# NlpE nanobody: mutant notes

The target is NlpE, a copper resistance protein from Capnocytophaga; the chain used here may be only one of its domains.

Target sequence: MKKILLASVALVLASCGDKAPYEGTYEGTFPCADCDGINVNLTIGKDTYTSEEVMNELTDEDNGKVSYDAQNKVLTLTSEKENGKIQQYQVKEDGSIVFLDEGKEITGTLASYYILKKK

Starting nanobody, numbered sequentially along the chain: QVQLVESGGGLVQAGGSLRLSCAVSGRTLRYLTVGWFRQAPGKEREFVAGISWSGANTYVADSAKGRFTISRDNAKNSVYLQMDSLKPEDTALYYCAAGGNIVEENVGLSSLWDYWGQGTQVTVSS

The two are predicted to dock like this:
């Protein structure tokens, strides 16, 4: 268990060729206990994502499925490479996405680390 | 895939000691912090202790400070929780967990811990 047990009901816009509002490439830096930061590159497509996390010279890649709750503007990313890894992000009006811990944004001194800006 | 397997739980009398082990296997190119959470019946799961990949950073919850020591052996891909001076209130299901972006300020945010074991029971009798 868990993080978040998600039986997501994906609200998929069935518009051929149109991009969903959340599609794009996002960048940010996650906290790192043993380094200055983990550089994140997250590419979110309509139904799938890819990500690259770089710590020093090491690169870790991930990919998986995207579901989108258009009413609450919440993305759910379910990894196909890392069993059980699920991430949620709030899509903000400025186009950024913000990591959610059990549905809530992280506050305090770490808050800025969990904002990924659209390129 | 990363897998975490706990061992070392059991029944012990108050004042006694146990050593929990967490074997980490699978792909570990991300530097993982490994830690322990516990959940007693009727209570929320709480952070107990954590250790960064290098071993340079250790974190111990106030309820366990001075009694529990966390360590890791990367050659064996294992993390250990030495639990001394055990009390009945330490009775819980203990989970090993791991995450890549864990620092002291966020150890209690369970959504940041990407990988979890199935848990090992610790029961401390009075």
């Amino acid at each position: 268990m868990k993080k978040i047990l998600l039986a997501s009901v994906a609200l998929v816009l069935a518009s051929c060729g149109d991009k969903a509002p959340y599609e794009g490439t996002y960048e940010g830096t996650f906290p790192c206990a043993d380094c200055d930061g983990i550089n994140v590159n997250l590419t979110i497509g309509k139904d799938t994502y890819t990500s690259e996390e770089v710590m020093n010279e090491l690169t870790d890649e991930d990919n998986g499925k995207v579901s989108y709750d258009a009413q609450n503007k919440v993305l759910t990313l379910t990894s196909e490479k890392e069993n059980g890894k699920i991430q949620q992000y709030q899509v903000k009006e400025d186009g950024s996405i913000v990591f959610l811990d059990e549905g809530k944004e992280i506050t305090g001194t770490l808050a800025s680390y969990y904002i990924l800006k659209k390129k | 895939q990363v897998q975490l397997v706990e061992s070392g739980g059991g029944l012990v009398q108050a004042g006694g000691s146990l050593r929990l082990s967490c074997a980490v296997s699978g792909r570990t190119l991300r530097y993982l912090t490994v830690g322990w959470f516990r959940q007693a019946p009727g209570k929320e799961r709480e952070f107990v202790a954590g250790i960064s990949w290098s071993g340079a950073n250790t974190y111990v919850a106030d309820s366990a400070k001075g009694r529990f020591t966390i360590s890791r052996d990367n050659a064996k891909n294992s993390v250990y929780l030495q639990m001394d001076s055990l009390k009945p209130e330490d009775t819980a299901l203990y989970y090993c967990a791991a995450g890549g972006n864990i620092v002291e300020e966020n150890v209690g945010l369970s959504s940041l811990w990407d990988y979890w074991g199935q848990g090992t029971q610790v029961t401390v009798s009075s």

The structures and binding effects on this page are plausible, but all of them are computed and none has been measured.

1. What Gly100Ser does to binding is, by prediction, leave it about as it is. Residue 100 sits in the binder's CDR3. In the starting design, which is the first running best, Gly100 only grazes the target's Pro31 and Ile38. Ser100 grazes the same two residues, plus Glu53 and Met55. Serine is nearly as small as glycine, so the replacement probably adds too little contact to matter. The running best keeps Gly100.

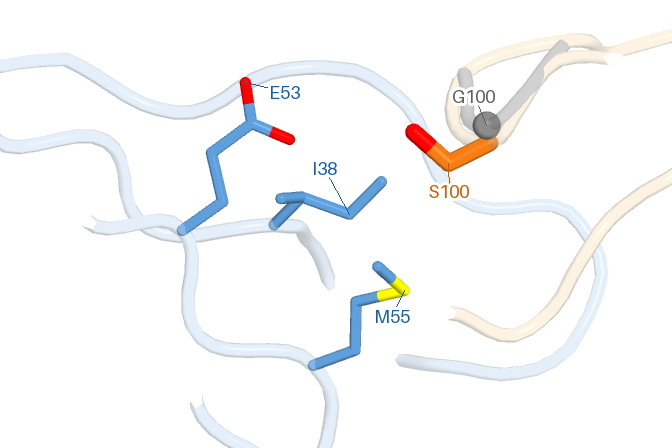
Gly100Ser beside the target's Ile38, Glu53 and Met55, with the old side chain in gray, the new one in orange and the target's residues in blue. Dashes in these pictures mark polar contacts in a single prediction; a bond that most other predictions lack is treated as absent in the text.

2. The Ser52Tyr mutant is predicted to bind much less strongly. Residue 52 is in the binder's CDR2, where Ser52 hydrogen-bonds to Asp34 in a target loop. Tyr52 keeps that bond and also lies against the target's Ala33 and Asp34. Its neighbors pay for it: the backbones of the binder's Trp53 and Ser54 both lose their hydrogen bonds to Asp34, and so does the Ser54 side chain. The likely reason is size, with the large ring crowding a spot that several residues share. Ser52 stays.

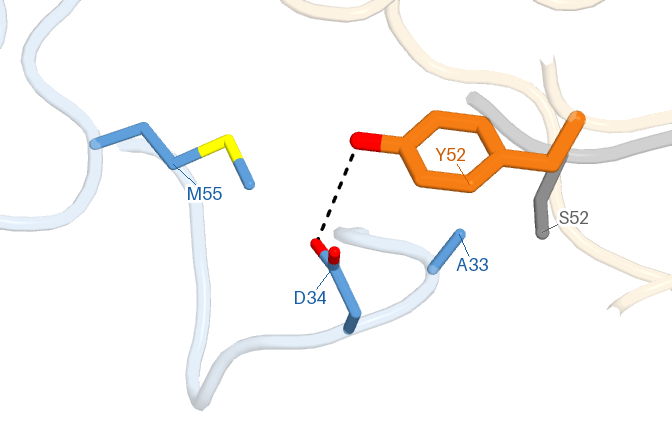
Ser52Tyr beside the target's Ala33, Asp34 and Met55.

3. Leu32Arg: a better binder, the model predicts. Residue 32 lies in the binder's CDR1, and Leu32 has no steady contact with the target. Arg32 forms a salt bridge with the target's Asp60 and rests on Met55, both on strands. Nearby, the binder's Arg30 gains a salt bridge with the target's Glu57, and Tyr31 gains contact with Asp34 and Asn56. A positive charge facing an acidic patch is the probable reason. Arg32 is carried forward in the new running best.

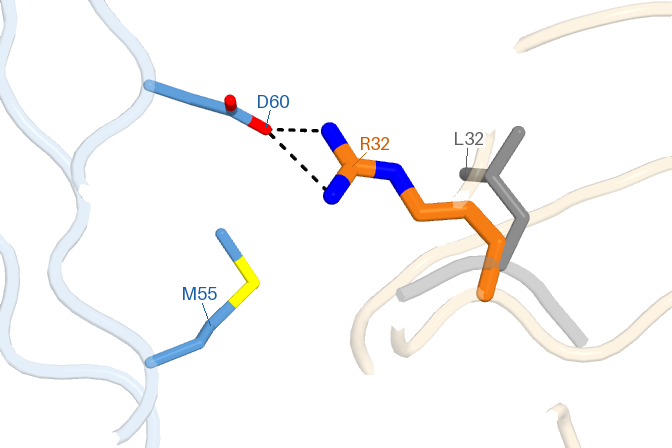
Leu32Arg beside the target's Met55 and Asp60.

4. Swapping in Arg30Ser will, by prediction, leave the nanobody a far weaker binder of the target. Arg30, also in CDR1, pairs with the target's Glu57 through a salt bridge and lies along Leu58. With Ser30 the model no longer settles on a trustworthy way of docking, so there are no new contacts to compare. Serine is short and uncharged and cannot replace the salt bridge, which may be why the mutant fares so badly. Arg30 stays.

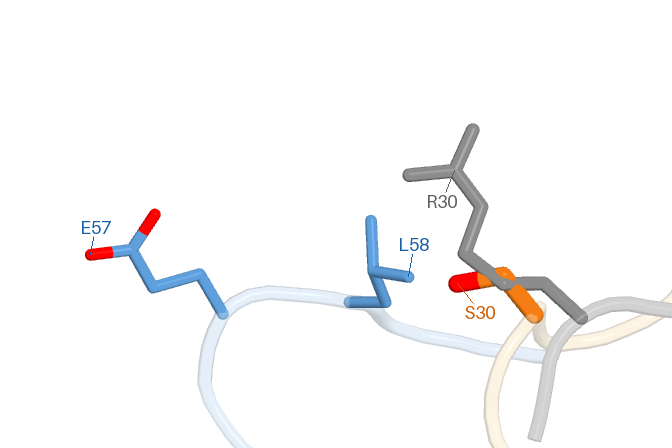
Arg30Ser beside the target's Glu57 and Leu58.

5. Against the target, Asn106Phe makes for a much worse binder in the model's estimate. Asn106 is in the binder's CDR3, facing a target helix: it sits against Leu110 and hydrogen-bonds to Tyr114. The Phe106 mutant gives no docking that can be relied on. Phenylalanine is bulkier than asparagine and its side chain cannot hydrogen-bond, so either size or lost polarity could be to blame. Asn106 stays.

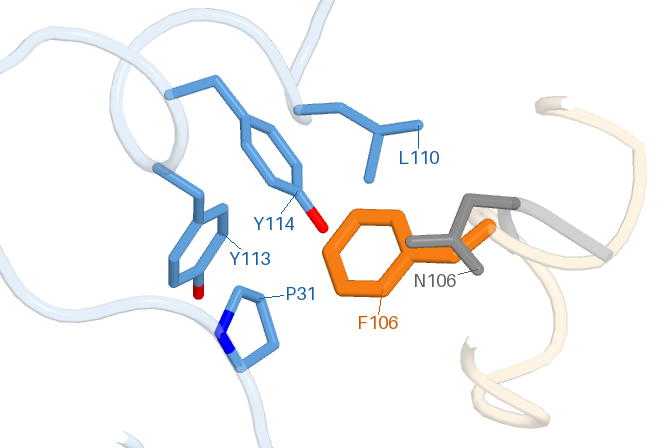
Asn106Phe beside the target's Pro31, Leu110, Tyr113 and Tyr114.

6. What Leu109Lys does to binding is weaken it badly, according to the prediction. Leu109, in the binder's CDR3, nestles against Asp101 and Ile106 in the target's loops. For Lys109 the model finds no dependable pose. The nearby Asp101 might seem to invite a positive charge, but the replacement also gives up a greasy side chain next to Ile106, and that is probably the greater cost. Leu109 stays.

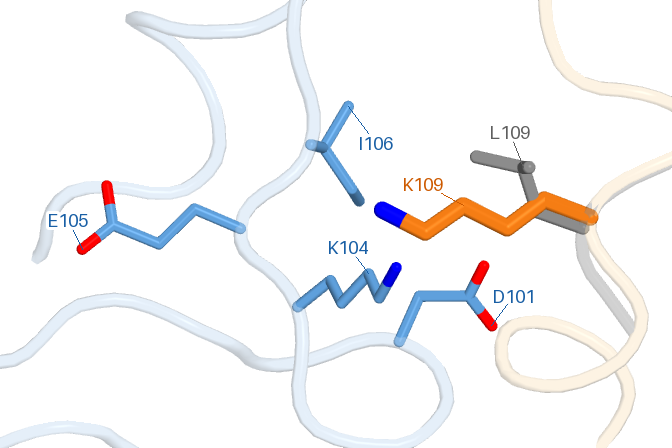
Leu109Lys, laid onto the earlier design's pose, beside the target's Asp101, Lys104, Glu105 and Ile106.

7. The Glu105Leu mutant is expected to bind far less strongly. Glu105 of the binder's CDR3 lies against Leu110 on the target's helix. Leucine looks like a natural partner for another leucine, yet Leu105 makes no steady contact and the whole pose shifts. Both the Arg27 salt bridge with the target's Glu82 and the Arg30 salt bridge with Glu57 disappear, as does Tyr31's contact with Asp34. Losing those charge pairs fits the poor result, though the contacts do not show why the pose moves. Glu105 stays.

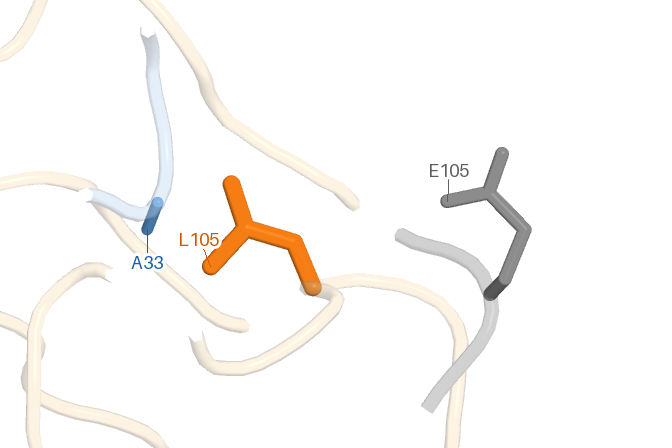
Glu105Leu near the target's Ala33, with the old binder laid onto the new pose.

8. Ser52Arg: a much worse binder, by prediction. This returns to CDR2, where Ser52 hydrogen-bonds to the target's Asp34. Arg52 exchanges that bond for a salt bridge with the same residue, and elsewhere Ser111 gains contact with the target's Phe99 and Tyr115 a hydrogen bond to Glu82. Against this, Arg30 loses its salt bridge with Glu57, and Tyr31 loses both its hydrogen bond to Glu57 and its packing there. As with tyrosine at this position, a long side chain keeps hold of Asp34 while neighboring contacts go, so bulk is the likely problem. Ser52 stays.

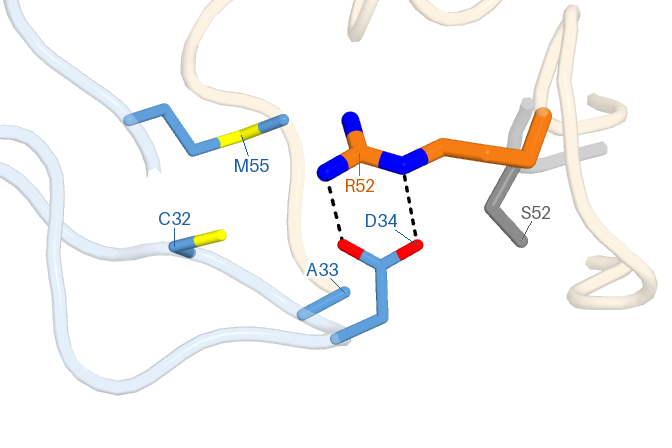
Ser52Arg beside the target's Cys32, Ala33, Asp34 and Met55.

9. Swapping in Leu112Tyr will, the model expects, leave the nanobody a far weaker binder of the target. Leu112, in CDR3, fits among the target's Phe99, Ile106 and Tyr114. Tyr112 still meets Ile106 and Tyr114, but it trades Phe99 for Asp101. The binder's Leu109 loses its contacts with Asp101 and Ile106, and the backbone of Ser111 loses its hydrogen bond to Asp101. The larger, more polar side chain probably disturbs this tightly shared area. Leu112 stays.

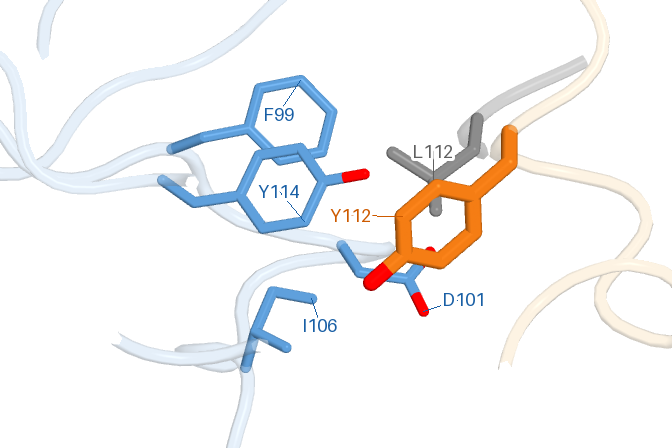
Leu112Tyr beside the target's Phe99, Asp101, Ile106 and Tyr114.

10. Against the target, Arg32Ile makes for a worse binder in the prediction. Arg32 bridges to the target's Asp60 and covers Met55, while Ile32 has no steady contact at all. In CDR3, Ser111 also loses two hydrogen bonds, one from its backbone to Asp101 and one from its side chain to the backbone of Glu102. Isoleucine carries no charge to offer Asp60, which is the likely reason, and the original Leu32 had the same shortcoming. Arg32 stays.

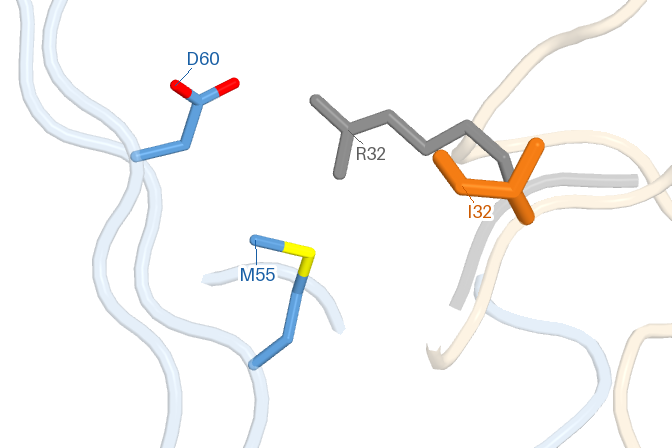
Arg32Ile beside the target's Met55 and Asp60.

11. What Asn101Pro does to binding is, by prediction, weaken it severely. Asn101, in CDR3, rests on the target's Phe30 and Pro31. Pro101 keeps both contacts, adds Tyr114, and gains a hydrogen bond from its backbone to that tyrosine. The only contact lost is Tyr31's with the target's Glu57. These changes do not account for so large a drop; proline's rigidity may strain the loop, but that is a guess. Asn101 stays.

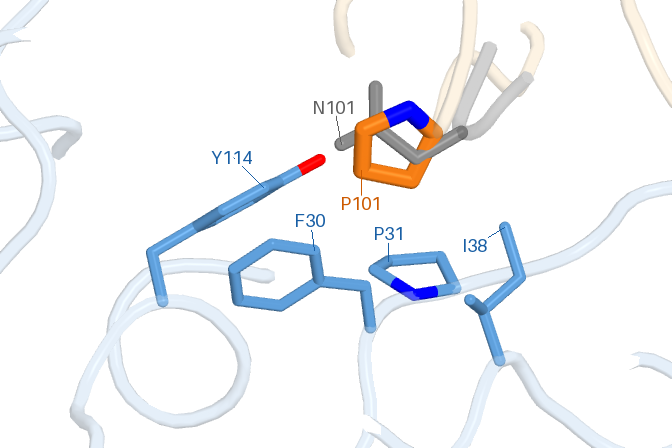
Asn101Pro beside the target's Phe30, Pro31, Ile38 and Tyr114.

12. The Ser52Asn mutant is predicted to bind more strongly. Asn52 keeps the hydrogen bond to the target's Asp34 and also lies against it. Elsewhere, the backbone of Asn101 gains a hydrogen bond to Tyr114 and Ser111 reaches Phe99, while Tyr31 gives up its contact with Asp34. Asparagine is polar and only a little larger than serine, so it can probably cover more of Asp34 without the crowding suspected for tyrosine and arginine. Asn52 joins Arg32 in the new running best.

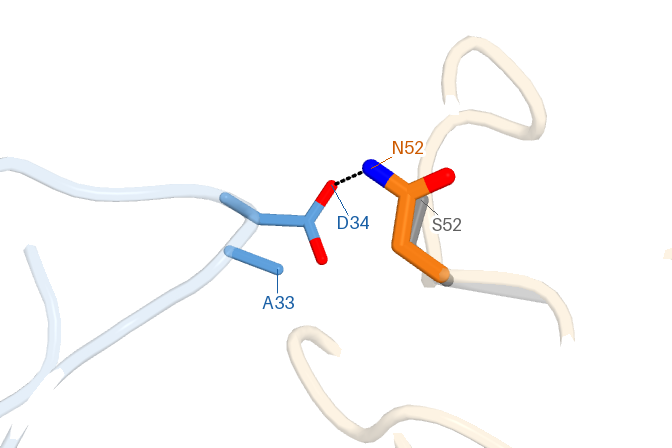
Ser52Asn beside the target's Ala33 and Asp34.

13. Asn101Leu: a far worse binder, the model predicts. In the running best, Asn101 lies on the target's Phe30 and Pro31, and its backbone hydrogen-bonds to Tyr114. With Leu101, no docking emerges that deserves trust. Leucine is close to asparagine in size but lacks its polar group, so lost polarity is a plausible cause. Asn101 stays.

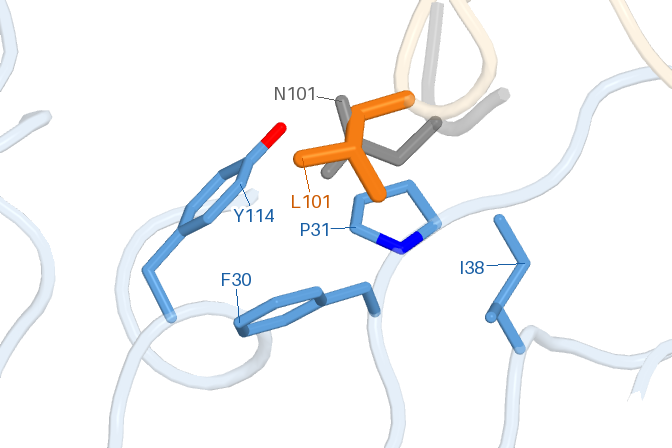
Asn101Leu beside the target's Phe30, Pro31, Ile38 and Tyr114.

14. Swapping in Ser110Leu will, by prediction, leave the nanobody a stronger binder of the target. Ser110, in CDR3, hydrogen-bonds to the target's Glu102. Leu110 gives up that bond but lies against Glu102, and its backbone hydrogen-bonds to Asp101. Nearby, the binder's Leu112 loses contact with Ile106. The larger side chain may simply cover more of the target's loop, although the contacts, with gains and losses side by side, do not settle the matter. Leu110 is carried forward with Arg32 and Asn52.

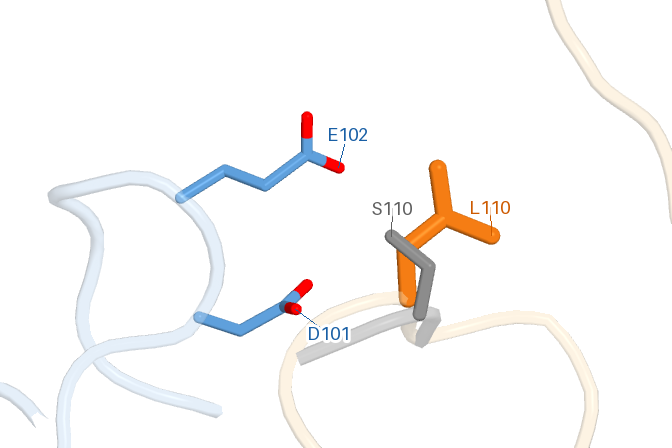
Ser110Leu beside the target's Asp101 and Glu102.

15. Against the target, Leu112Phe makes for a much worse binder, the model predicts. Leu112 now touches the target's Phe99 and Tyr114. Phe112 holds both and adds Ile106, but the binder's Asn101 loses its contact with Pro31. That single loss hardly explains the size of the drop. Since tyrosine also does badly here, an aromatic ring may be too bulky for the space. Leu112 stays.

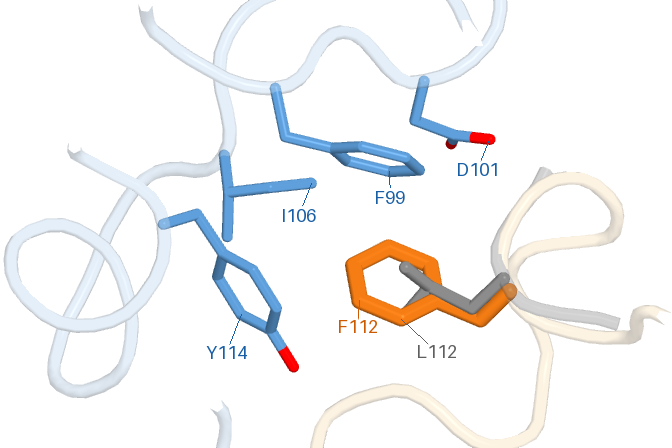
Leu112Phe beside the target's Phe99, Asp101, Ile106 and Tyr114.

16. What Arg27Tyr does to binding is weaken it greatly, according to the prediction. Arg27, in CDR1, forms a salt bridge with Glu82 in a target loop. Tyr27 finds no steady contact, and the renewed touch between the binder's Leu112 and the target's Ile106 does not make up for it. Tyrosine has no positive charge to pair with Glu82, which is the probable reason. Arg27 stays.

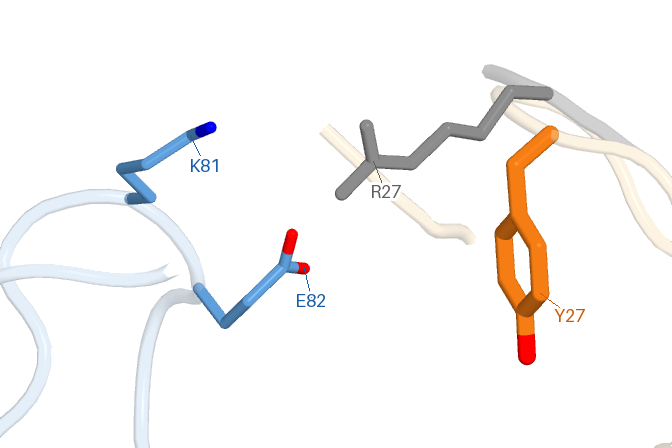
Arg27Tyr beside the target's Lys81 and Glu82.

17. The Val103Gly mutant is expected to bind far less strongly. Val103, in CDR3, sits against the target's Pro31 and Ala33. With Gly103 the model cannot place the nanobody reliably. Glycine has no side chain to fill the gap and makes the loop more flexible, and either effect could contribute. Val103 stays.

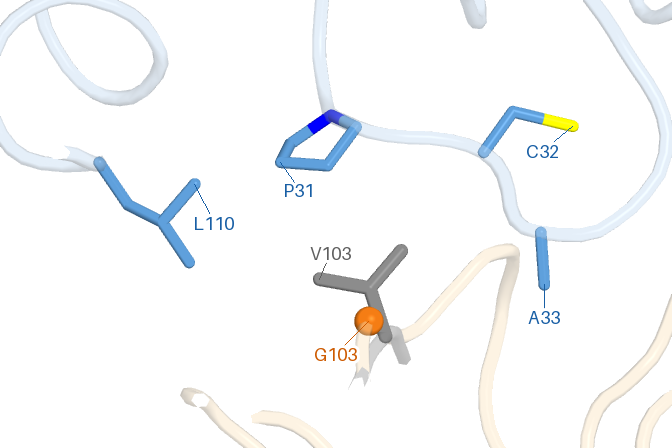
Val103Gly, laid onto the earlier design's pose, beside the target's Pro31, Cys32, Ala33 and Leu110.

18. Tyr31Asn: a worse binder, by prediction. Tyr31, in CDR1, spreads over the target's Met55, Asn56, Glu57 and Leu58 and hydrogen-bonds to Glu57. Asn31 keeps only Met55. The binder's Gln1 gains contact with Asn83, and Tyr115 gains a hydrogen bond to Glu82, but neither restores the balance. Asparagine is smaller and has no aromatic ring, so it probably covers too little of this surface. Tyr31 stays.

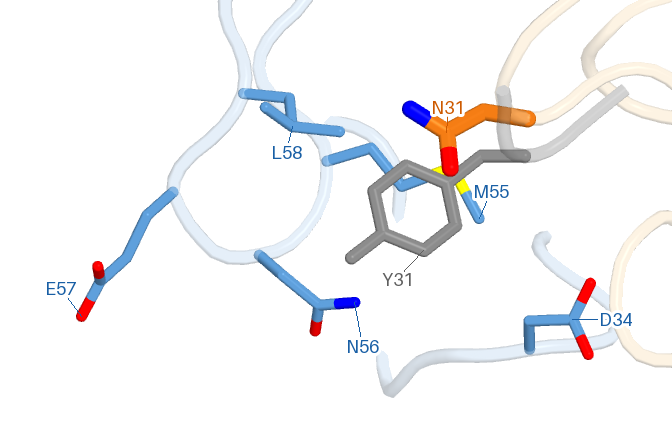
Tyr31Asn beside the target's Asp34, Met55, Asn56, Glu57 and Leu58.

The overall best is therefore the starting nanobody with Leu32Arg + Ser52Asn + Ser110Leu, and it is predicted to bind far better than the start.

Final sequence: QVQLVESGGGLVQAGGSLRLSCAVSGRTLRYRTVGWFRQAPGKEREFVAGINWSGANTYVADSAKGRFTISRDNAKNSVYLQMDSLKPEDTALYYCAAGGNIVEENVGLLSLWDYWGQGTQVTVSS

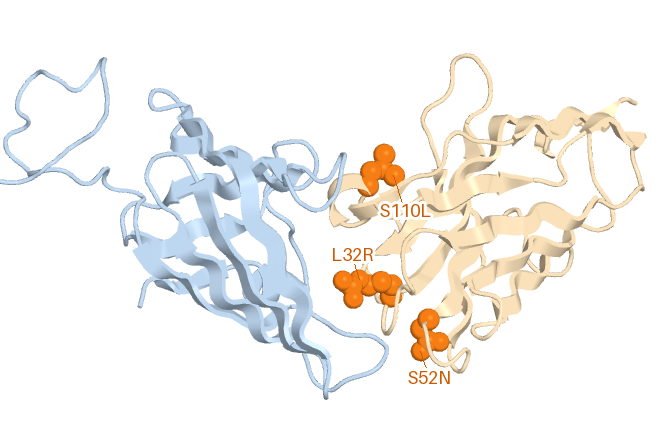
The whole final complex, with the target in pale blue, the binder in pale orange and the side chains that differ from the start as orange spheres.

What this target wants from a binder, as far as the predictions go, is positive charge in CDR1 and a close, mostly uncharged fit in CDR3. Arginines at 27, 30 and 32 face the target's Glu82, Glu57 and Asp60, and every uncharged replacement tried there is predicted to do worse. Between them, position 31 favors a broad aromatic side chain such as tyrosine.

At position 52, the predictions favor a small polar side chain next to Asp34. Asparagine does better than serine, while tyrosine and arginine do much worse despite keeping hold of Asp34, so one good contact is not enough if its neighbors suffer.

In CDR3, the predictions favor leucine at 109 and 112, valine at 103 and asparagine at 101 and 106. Leucine also helps at 110, for reasons less clear. Things to avoid are aromatic rings at 112, lysine at 109, glycine at 103, phenylalanine at 106, and proline or leucine at 101. Glu105 is best left alone, even though leucine looks suitable on paper. Position 100 seems indifferent to a change from glycine to serine.